The target is a CSD domain-containing protein from Ligilactobacillus equi.

Target sequence: MLTGTVSRFNSDKGFGFIELDGNKANPIFVYRSAIMTATRTLAKGQKVSFQVVRGLKNVQAVMVKPIED

Starting nanobody, numbered sequentially along the chain: QVQLVESGGGPVEAGGSLRLSCAASGRTSSIEMMAWFRQAPGKEREFLSVLIYLLDTTSIADSVKGRFTMSRDPAKITVYLQMNGLKPEDTAVYYCAAQTRYSDIPYPSRGAYDDWGQGTQVTVSS

This is the structural model for those sequences.
Amino acid sequence: MLTGTVSRFNSDKGFGFIELDGNKANPIFVYRSAIMTATRTLAKGQKVSFQVVRGLKNVQAVMVKPIED
Amino acid sequence: QVQLVESGGGPVEAGGSLRLSCAASGRTSSIEMMAWFRQAPGKEREFLSVLIYLLDTTSIADSVKGRFTMSRDPAKITVYLQMNGLKPEDTAVYYCAAQTRYSDIPYPSRGAYDDWGQGTQVTVSS
């Protein structure tokens, strides 16, 4: 299981980016539909757990869940 | 499932460098991640770095950032740990680990990995 921090989330367009813990260079794309919260939204700075899959154009985060710490 | 063999350990003077290698064999197509850990005498295994194959990306622990670098062979399932600026406190057995099955355990935890090498000793003298 991967962990990281939300670097940005565009609520209007329904996507965001996650910085992997220990490596900020290549943020990982996340669609709103992959967010496992009631609101399907994330805030900048939110700690998350996730998995990755190969999407059509890029690798993207799935099963994205808020975590403490 | 996979066999992991570390090499490149040994004695080194403080300030020196070593490059560790971990060669994987067996069902290597199942490997999702490979990681380096170390264990000093009387301490728990400490996470150092991970390579996440799908991302082609490494993550490195803050304690060794700037001194240690993880890389991979482009043709083989082999990973390296380049260790620079070695200190006596880096003395430990260094382990290679692989995740070949999904785990809900976060990747810095030893429990996320289901195959381990036997380890290679690194001894840094002052």

All structures here are computer models, and every effect on binding is a prediction from scoring them, not a measurement.

Q: Binder L54, in CDR2, rests against target V52, V53, R54 and V59, while G111 in CDR3 makes no steady contact. What do L54F and G111R do together?

A: The pair is predicted to diminish binding, so the starting design remains the incumbent, the best so far. The mutant has no reliable docked position. Both mutations add bulk, and either could be responsible.

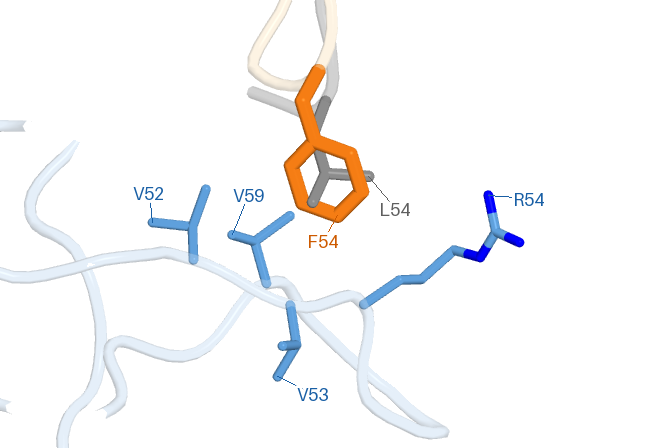
L54F beside target V52, V53, R54 and V59, with the old side chain gray, the new one orange and target residues blue. Throughout, dashed lines are the polar contacts of just the one model drawn; the discussion ignores those that don't recur across predictions.

Q: What if L54W alone puts tryptophan against those four target residues?

A: This mutant is expected to be a weaker binder. Its placement on the target is uncertain, perhaps because a rigid double ring cannot settle on the strand surface as leucine does.

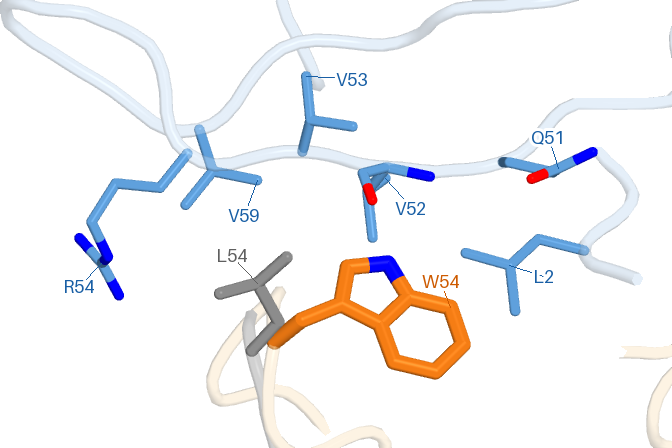
L54W overlaid on the incumbent's pose, near target L2, Q51, V52, V53, R54 and V59.

Q: In CDR3, Y102 packs against and hydrogen-bonds to target Q51. Y107 pairs backbones with target M1, touches L2 and L20, and bonds to the D21 backbone. How do Y102L and Y107F fare?

A: The modelled interface improves greatly, and this mutant becomes the incumbent. L102 only grazes Q51, while F107 keeps the M1, L2 and L20 contacts without the D21 bond. The binder's S103 backbone gains a bond to Q51, and its M33 leaves target L2. A purely nonpolar ring may suit the two target leucines, though this pair cannot assign the credit.

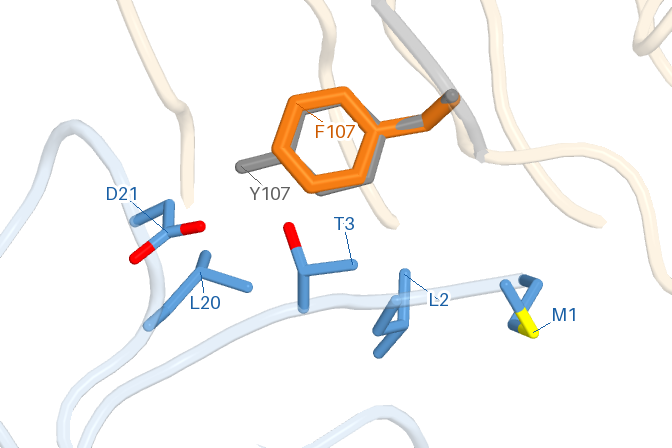
Y107F with target M1, L2, T3, L20 and D21.

Q: L55 in CDR2 nestles against target I28, V52 and V59, and I105 in CDR3 pairs backbones with target M1. What follows from L55V with I105W?

A: Predicted binding is greatly diminished, and no dependable pose emerges. Valine may fall short of the hydrophobic patch, or tryptophan may disturb CDR3; the two effects cannot be separated.

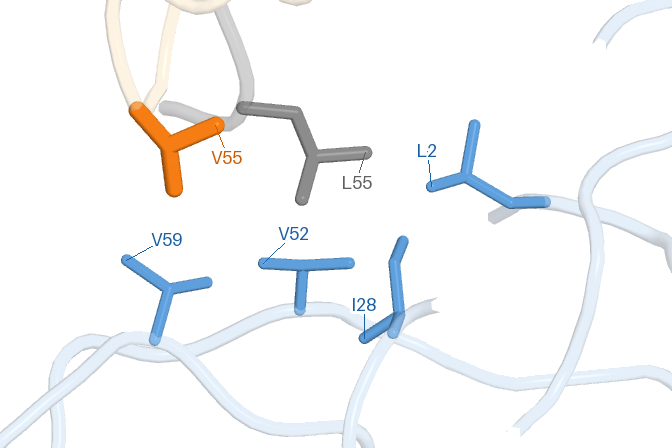
L55V with target L2, I28, V52 and V59.

Q: L54 covers target V52 to R54 and V59, and F107 lies against target L2 and L20. How does L54F combine with F107Y?

A: The mutant is far inferior by the score. The model cannot place it with confidence, leaving no contacts to show which mutation does the harm.

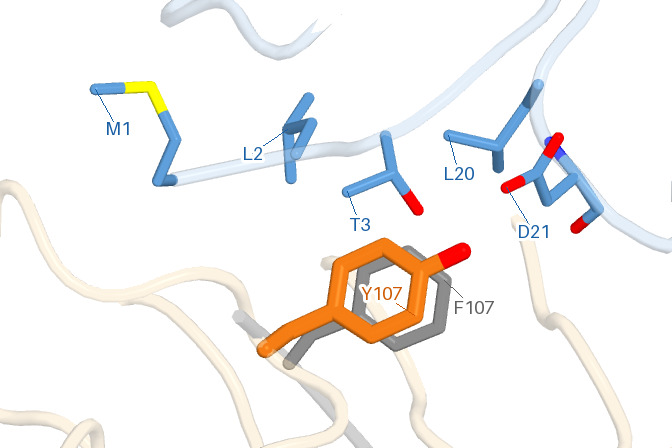
F107Y with target M1, L2, T3, L20 and D21.

Q: What about F107Y by itself, adding just a hydroxyl to the ring that touches target L2 and L20?

A: The modelled interface deteriorates sharply. Y107 regains the bond to the target's D21 backbone but loses L20. Binder M33 returns to target L2, while a backbone bond between binder I60 and target G22 disappears. Satisfying the hydroxyl may pull the ring off its hydrophobic seat, which suggests Y107F supplied much of the earlier gain.

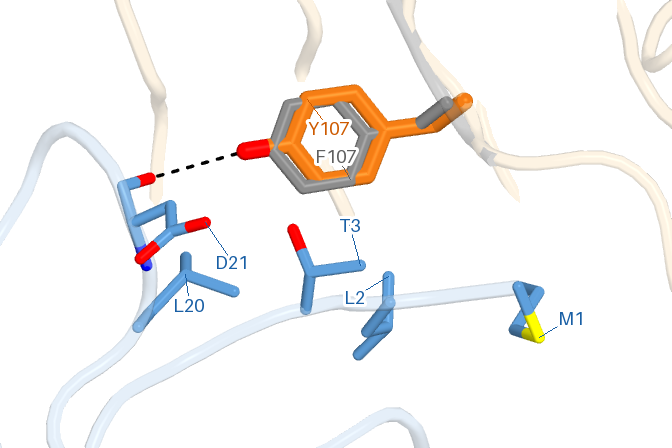
The single mutation F107Y beside target M1, L2, T3, L20 and D21.

Q: And L54F by itself, where leucine meets target V52, V53, R54 and V59?

A: It is expected to be a much weaker binder, with no trustworthy pose. Since tryptophan also fared poorly, this site probably needs leucine's size and shape, and being hydrophobic is not enough.

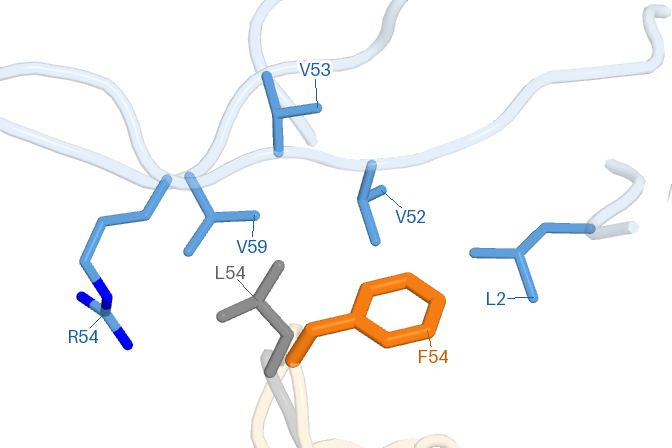
L54F overlaid on the incumbent's pose, near target L2, V52, V53, R54 and V59.

Q: T58 in CDR2 bonds through its backbone to target N23. What happens when T58Q accompanies L54F at the patch around target V53?

A: The combination is predicted to diminish binding greatly, and docking is again uncertain. L54F did that alone, so all we learn about glutamine is that it offers no rescue.

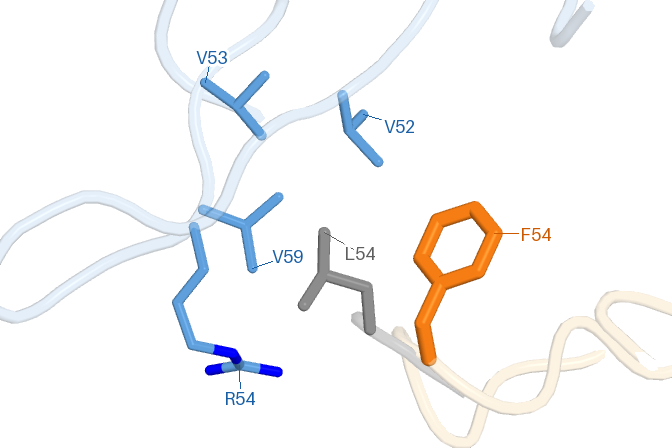
L54F, from the mutant with T58Q, beside target V52, V53, R54 and V59.

Q: S59 in CDR2 hydrogen-bonds to the target's D21 backbone and touches G22. What does S59M do?

A: It is inferior by the score. M59 trades both contacts for target L20. Binder M33 and L102 gain packing on target L2 and Q51, but three contacts go: binder I52 with target L20, T58 with N23, and I60 with G22. The longer side chain may nudge CDR2 away from the target loop.

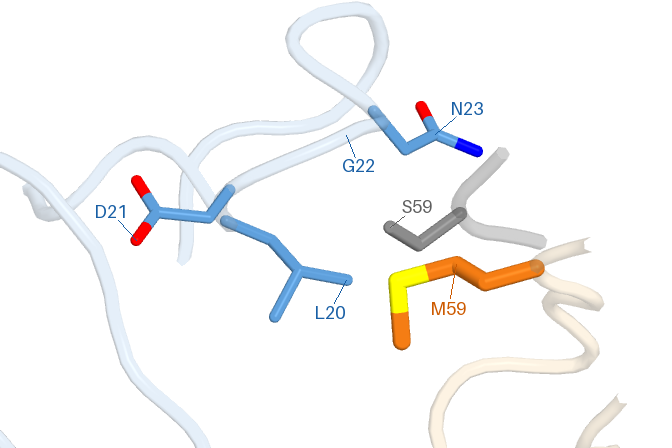
S59M with target L20, D21, G22 and N23.

Q: How does S59Q, a polar replacement, compare with serine against target D21 and G22?

A: The modelled interface deteriorates. Q59 keeps the D21 bond but leaves G22, and the same three neighboring contacts vanish, although binder M33 reaches target L2. Preserving the hydrogen bond apparently cannot make up for a poorer fit.

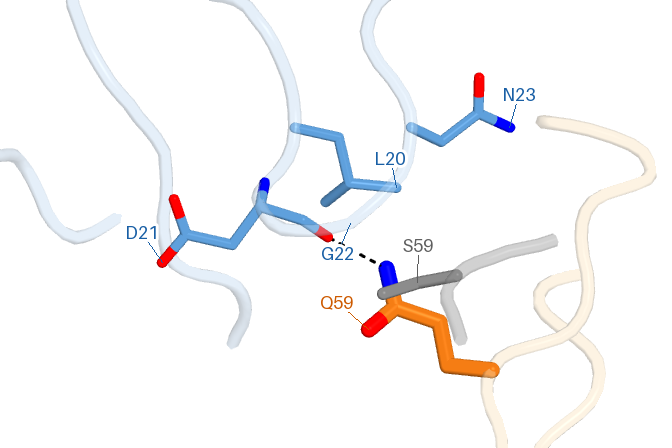
S59Q with target L20, D21, G22 and N23.

Q: Q99 in CDR3 only brushes target M1. What comes of Q99R?

A: The mutant is expected to bind much more weakly. R99 merely skims target M1 and Q51, and binder I60 loses its bond to target G22. These small shifts hardly explain the drop; a long, charged side chain might unsettle CDR3.

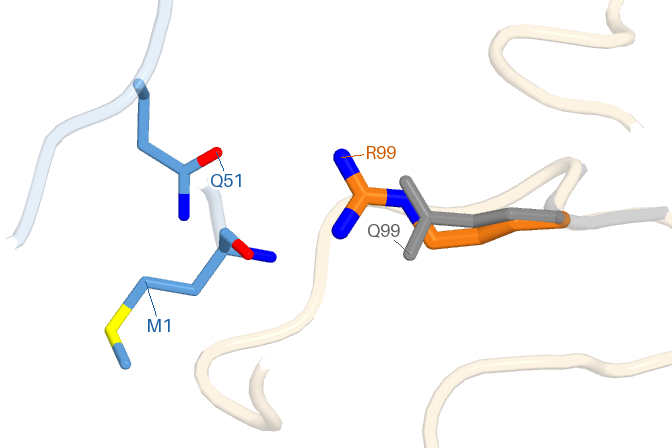
Q99R with target M1 and Q51.

Q: F107 spans target L2 and L20 while pairing backbones with M1. What is the effect of F107L?

A: It is predicted to diminish binding greatly. L107 keeps the backbone bond and packs against M1 and L2, but misses L20. As with tyrosine, losing that target leucine accompanies a large drop, so bridging L2 and L20 probably matters.

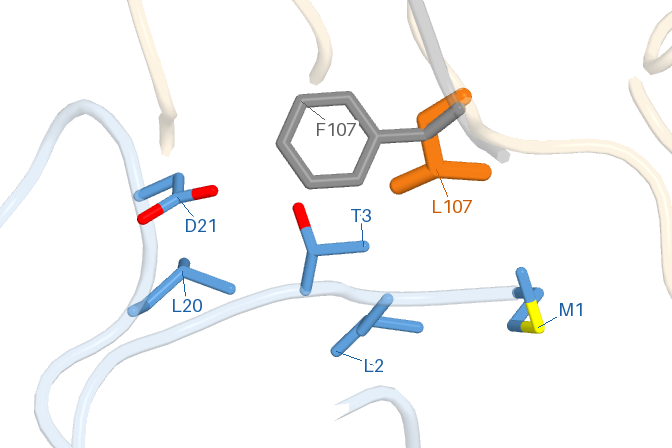
F107L with target M1, L2, T3, L20 and D21.

Q: T57 in CDR2 leans on target N23, and S59 contacts target D21 and G22. How do T57H and S59T perform?

A: Together they are inferior by the score. H57 touches L20 and N23 and hydrogen-bonds to N23, but T59 has no steady contact. Binder I52, L55 and T58 lose their contacts with target L20, V59 and N23, respectively. The losses seem to outweigh the new bond, though neither mutation is isolated.

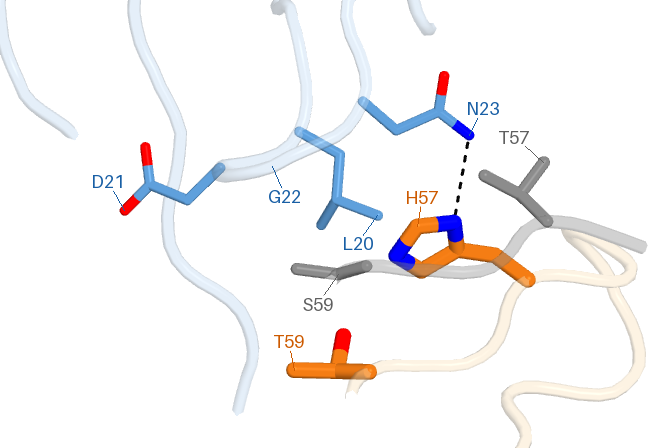
T57H and S59T with target L20, D21, G22 and N23.

Q: What does L55F do where leucine meets target I28, V52 and V59?

A: The modelled interface deteriorates severely, leaving no credible pose. The ring may be too bulky here. Valine also fared badly, albeit alongside another mutation, so leucine looks like the best fit among the three.

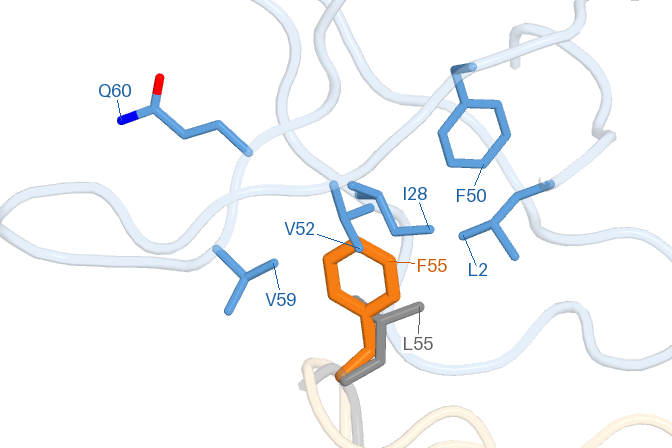
L55F overlaid on the incumbent's pose, near target L2, I28, F50, V52, V59 and Q60.

Q: What if F107W enlarges the ring lying on target L2 and L20?

A: A weaker binder is expected, though the drop is smaller than with tyrosine or leucine. W107 keeps M1, L2 and L20 and adds D21, and binder M33 meets target L2. However, binder I52 loses target L20, and S59 and I60 both lose G22. The larger ring probably crowds the neighboring CDR2.

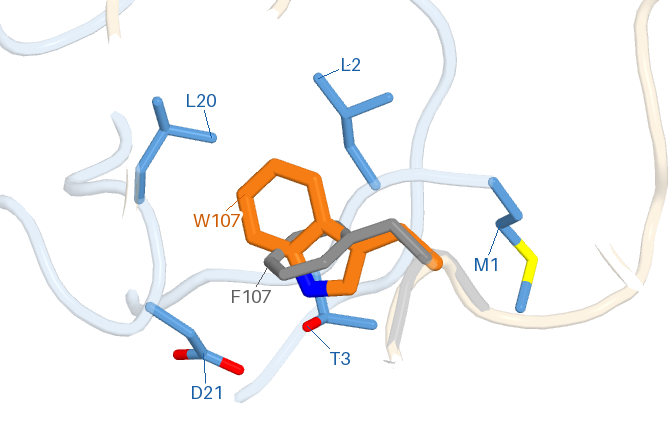
F107W with target M1, L2, T3, L20 and D21.

Q: How does S59L fare in place of the serine that contacts target D21 and G22?

A: It is about level by the score, and the incumbent stays. L59 gives up the D21 bond but touches both L20 and G22. Binder I52, T58 and I60 lose the same contacts as with methionine and glutamine, so those losses alone do not decide the outcome. Leucine's packing may compensate.

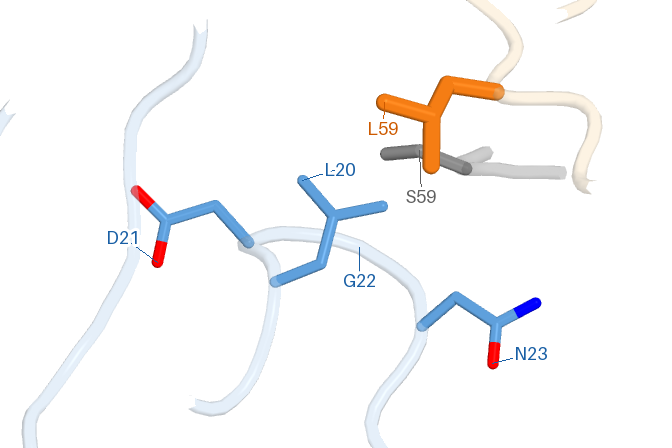
S59L with target L20, D21, G22 and N23.

Q: T58 reaches target N23 through its backbone. What happens when T58V swaps its hydroxyl for a methyl?

A: This is predicted to boost binding, and V58 joins L102 and F107 in the incumbent. The N23 bond persists, and binder M33 regains target L2. That contact also appears in inferior mutants, so it explains little. Valine may instead steady the extended backbone.

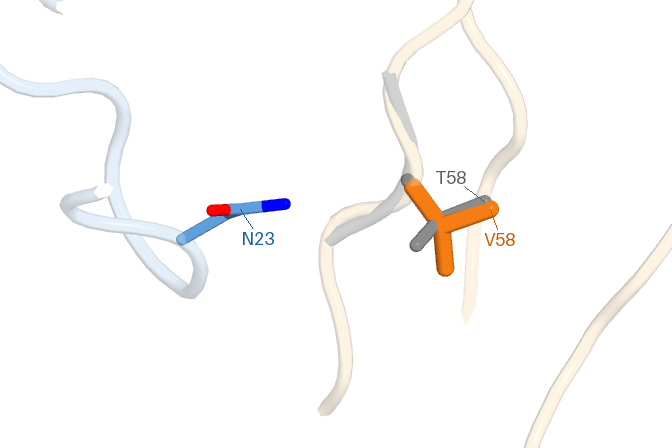
T58V with target N23.

Q: V58 holds the backbone bond to target N23, and L102 just grazes target Q51. What do V58T and L102S produce?

A: The mutant is far inferior by the score. T58 keeps the bond, while S102 has no steady contact. Undoing T58V presumably accounts for part of the drop, and serine's short reach may add to it.

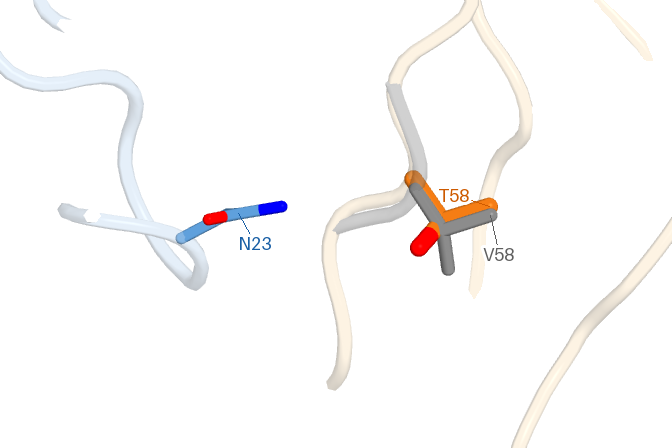
V58T with target N23.

Q: What does L102R do at that light contact with target Q51?

A: The modelled interface improves, making this mutant the incumbent. R102 hydrogen-bonds to the backbone of target V52. Arginine's length and hydrogen-bond donors probably let it use a strand edge that leucine cannot.

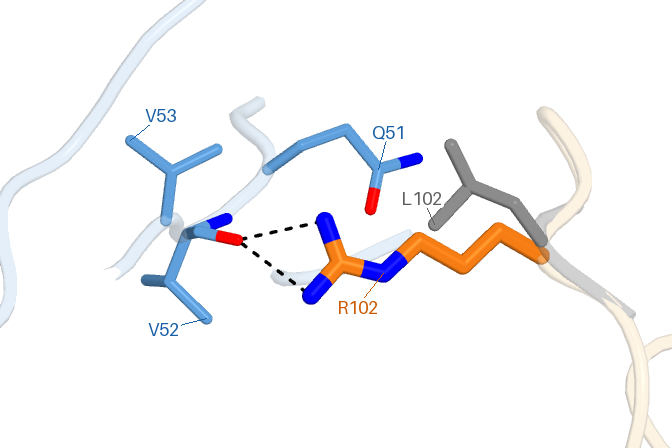
L102R with target Q51, V52 and V53.

The best design overall carries T58V, Y102R and Y107F. It has a confidently modelled interface and is predicted to bind far better than the start.

Its sequence: QVQLVESGGGPVEAGGSLRLSCAASGRTSSIEMMAWFRQAPGKEREFLSVLIYLLDTVSIADSVKGRFTMSRDPAKITVYLQMNGLKPEDTAVYYCAAQTRRSDIPFPSRGAYDDWGQGTQVTVSS

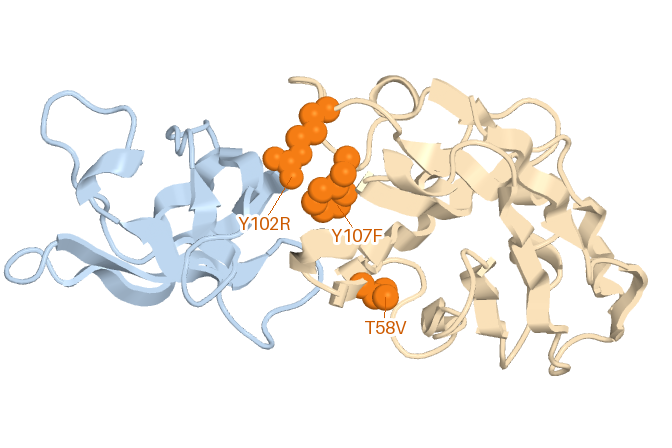
The final complex, with the target pale blue, the binder pale orange and side chains that differ from the start as orange spheres.

The predictions favor a binder that covers this target's hydrophobic patches with closely sized side chains. Phenylalanine at binder position 107 bridges target L2 and L20, supported by M33 and I52. Leucines at 54 and 55 fit the target surface formed by I28, V52 to R54 and V59.

Backbone hydrogen bonds complete the modelled interface. Binder S103, I105 and F107 hold target M1, while V58, S59 and I60 follow the target's D21 to N23 loop. The favored side chains are valine at 58, serine or leucine at 59, and arginine at 102 to reach the target's V52 backbone.

The predictions argue against aromatic rings at binder 54 or 55, arginine at 99, methionine or glutamine at 59, and tyrosine, leucine or tryptophan at 107. They also disfavor gaining a hydrogen bond at the expense of the surrounding packing.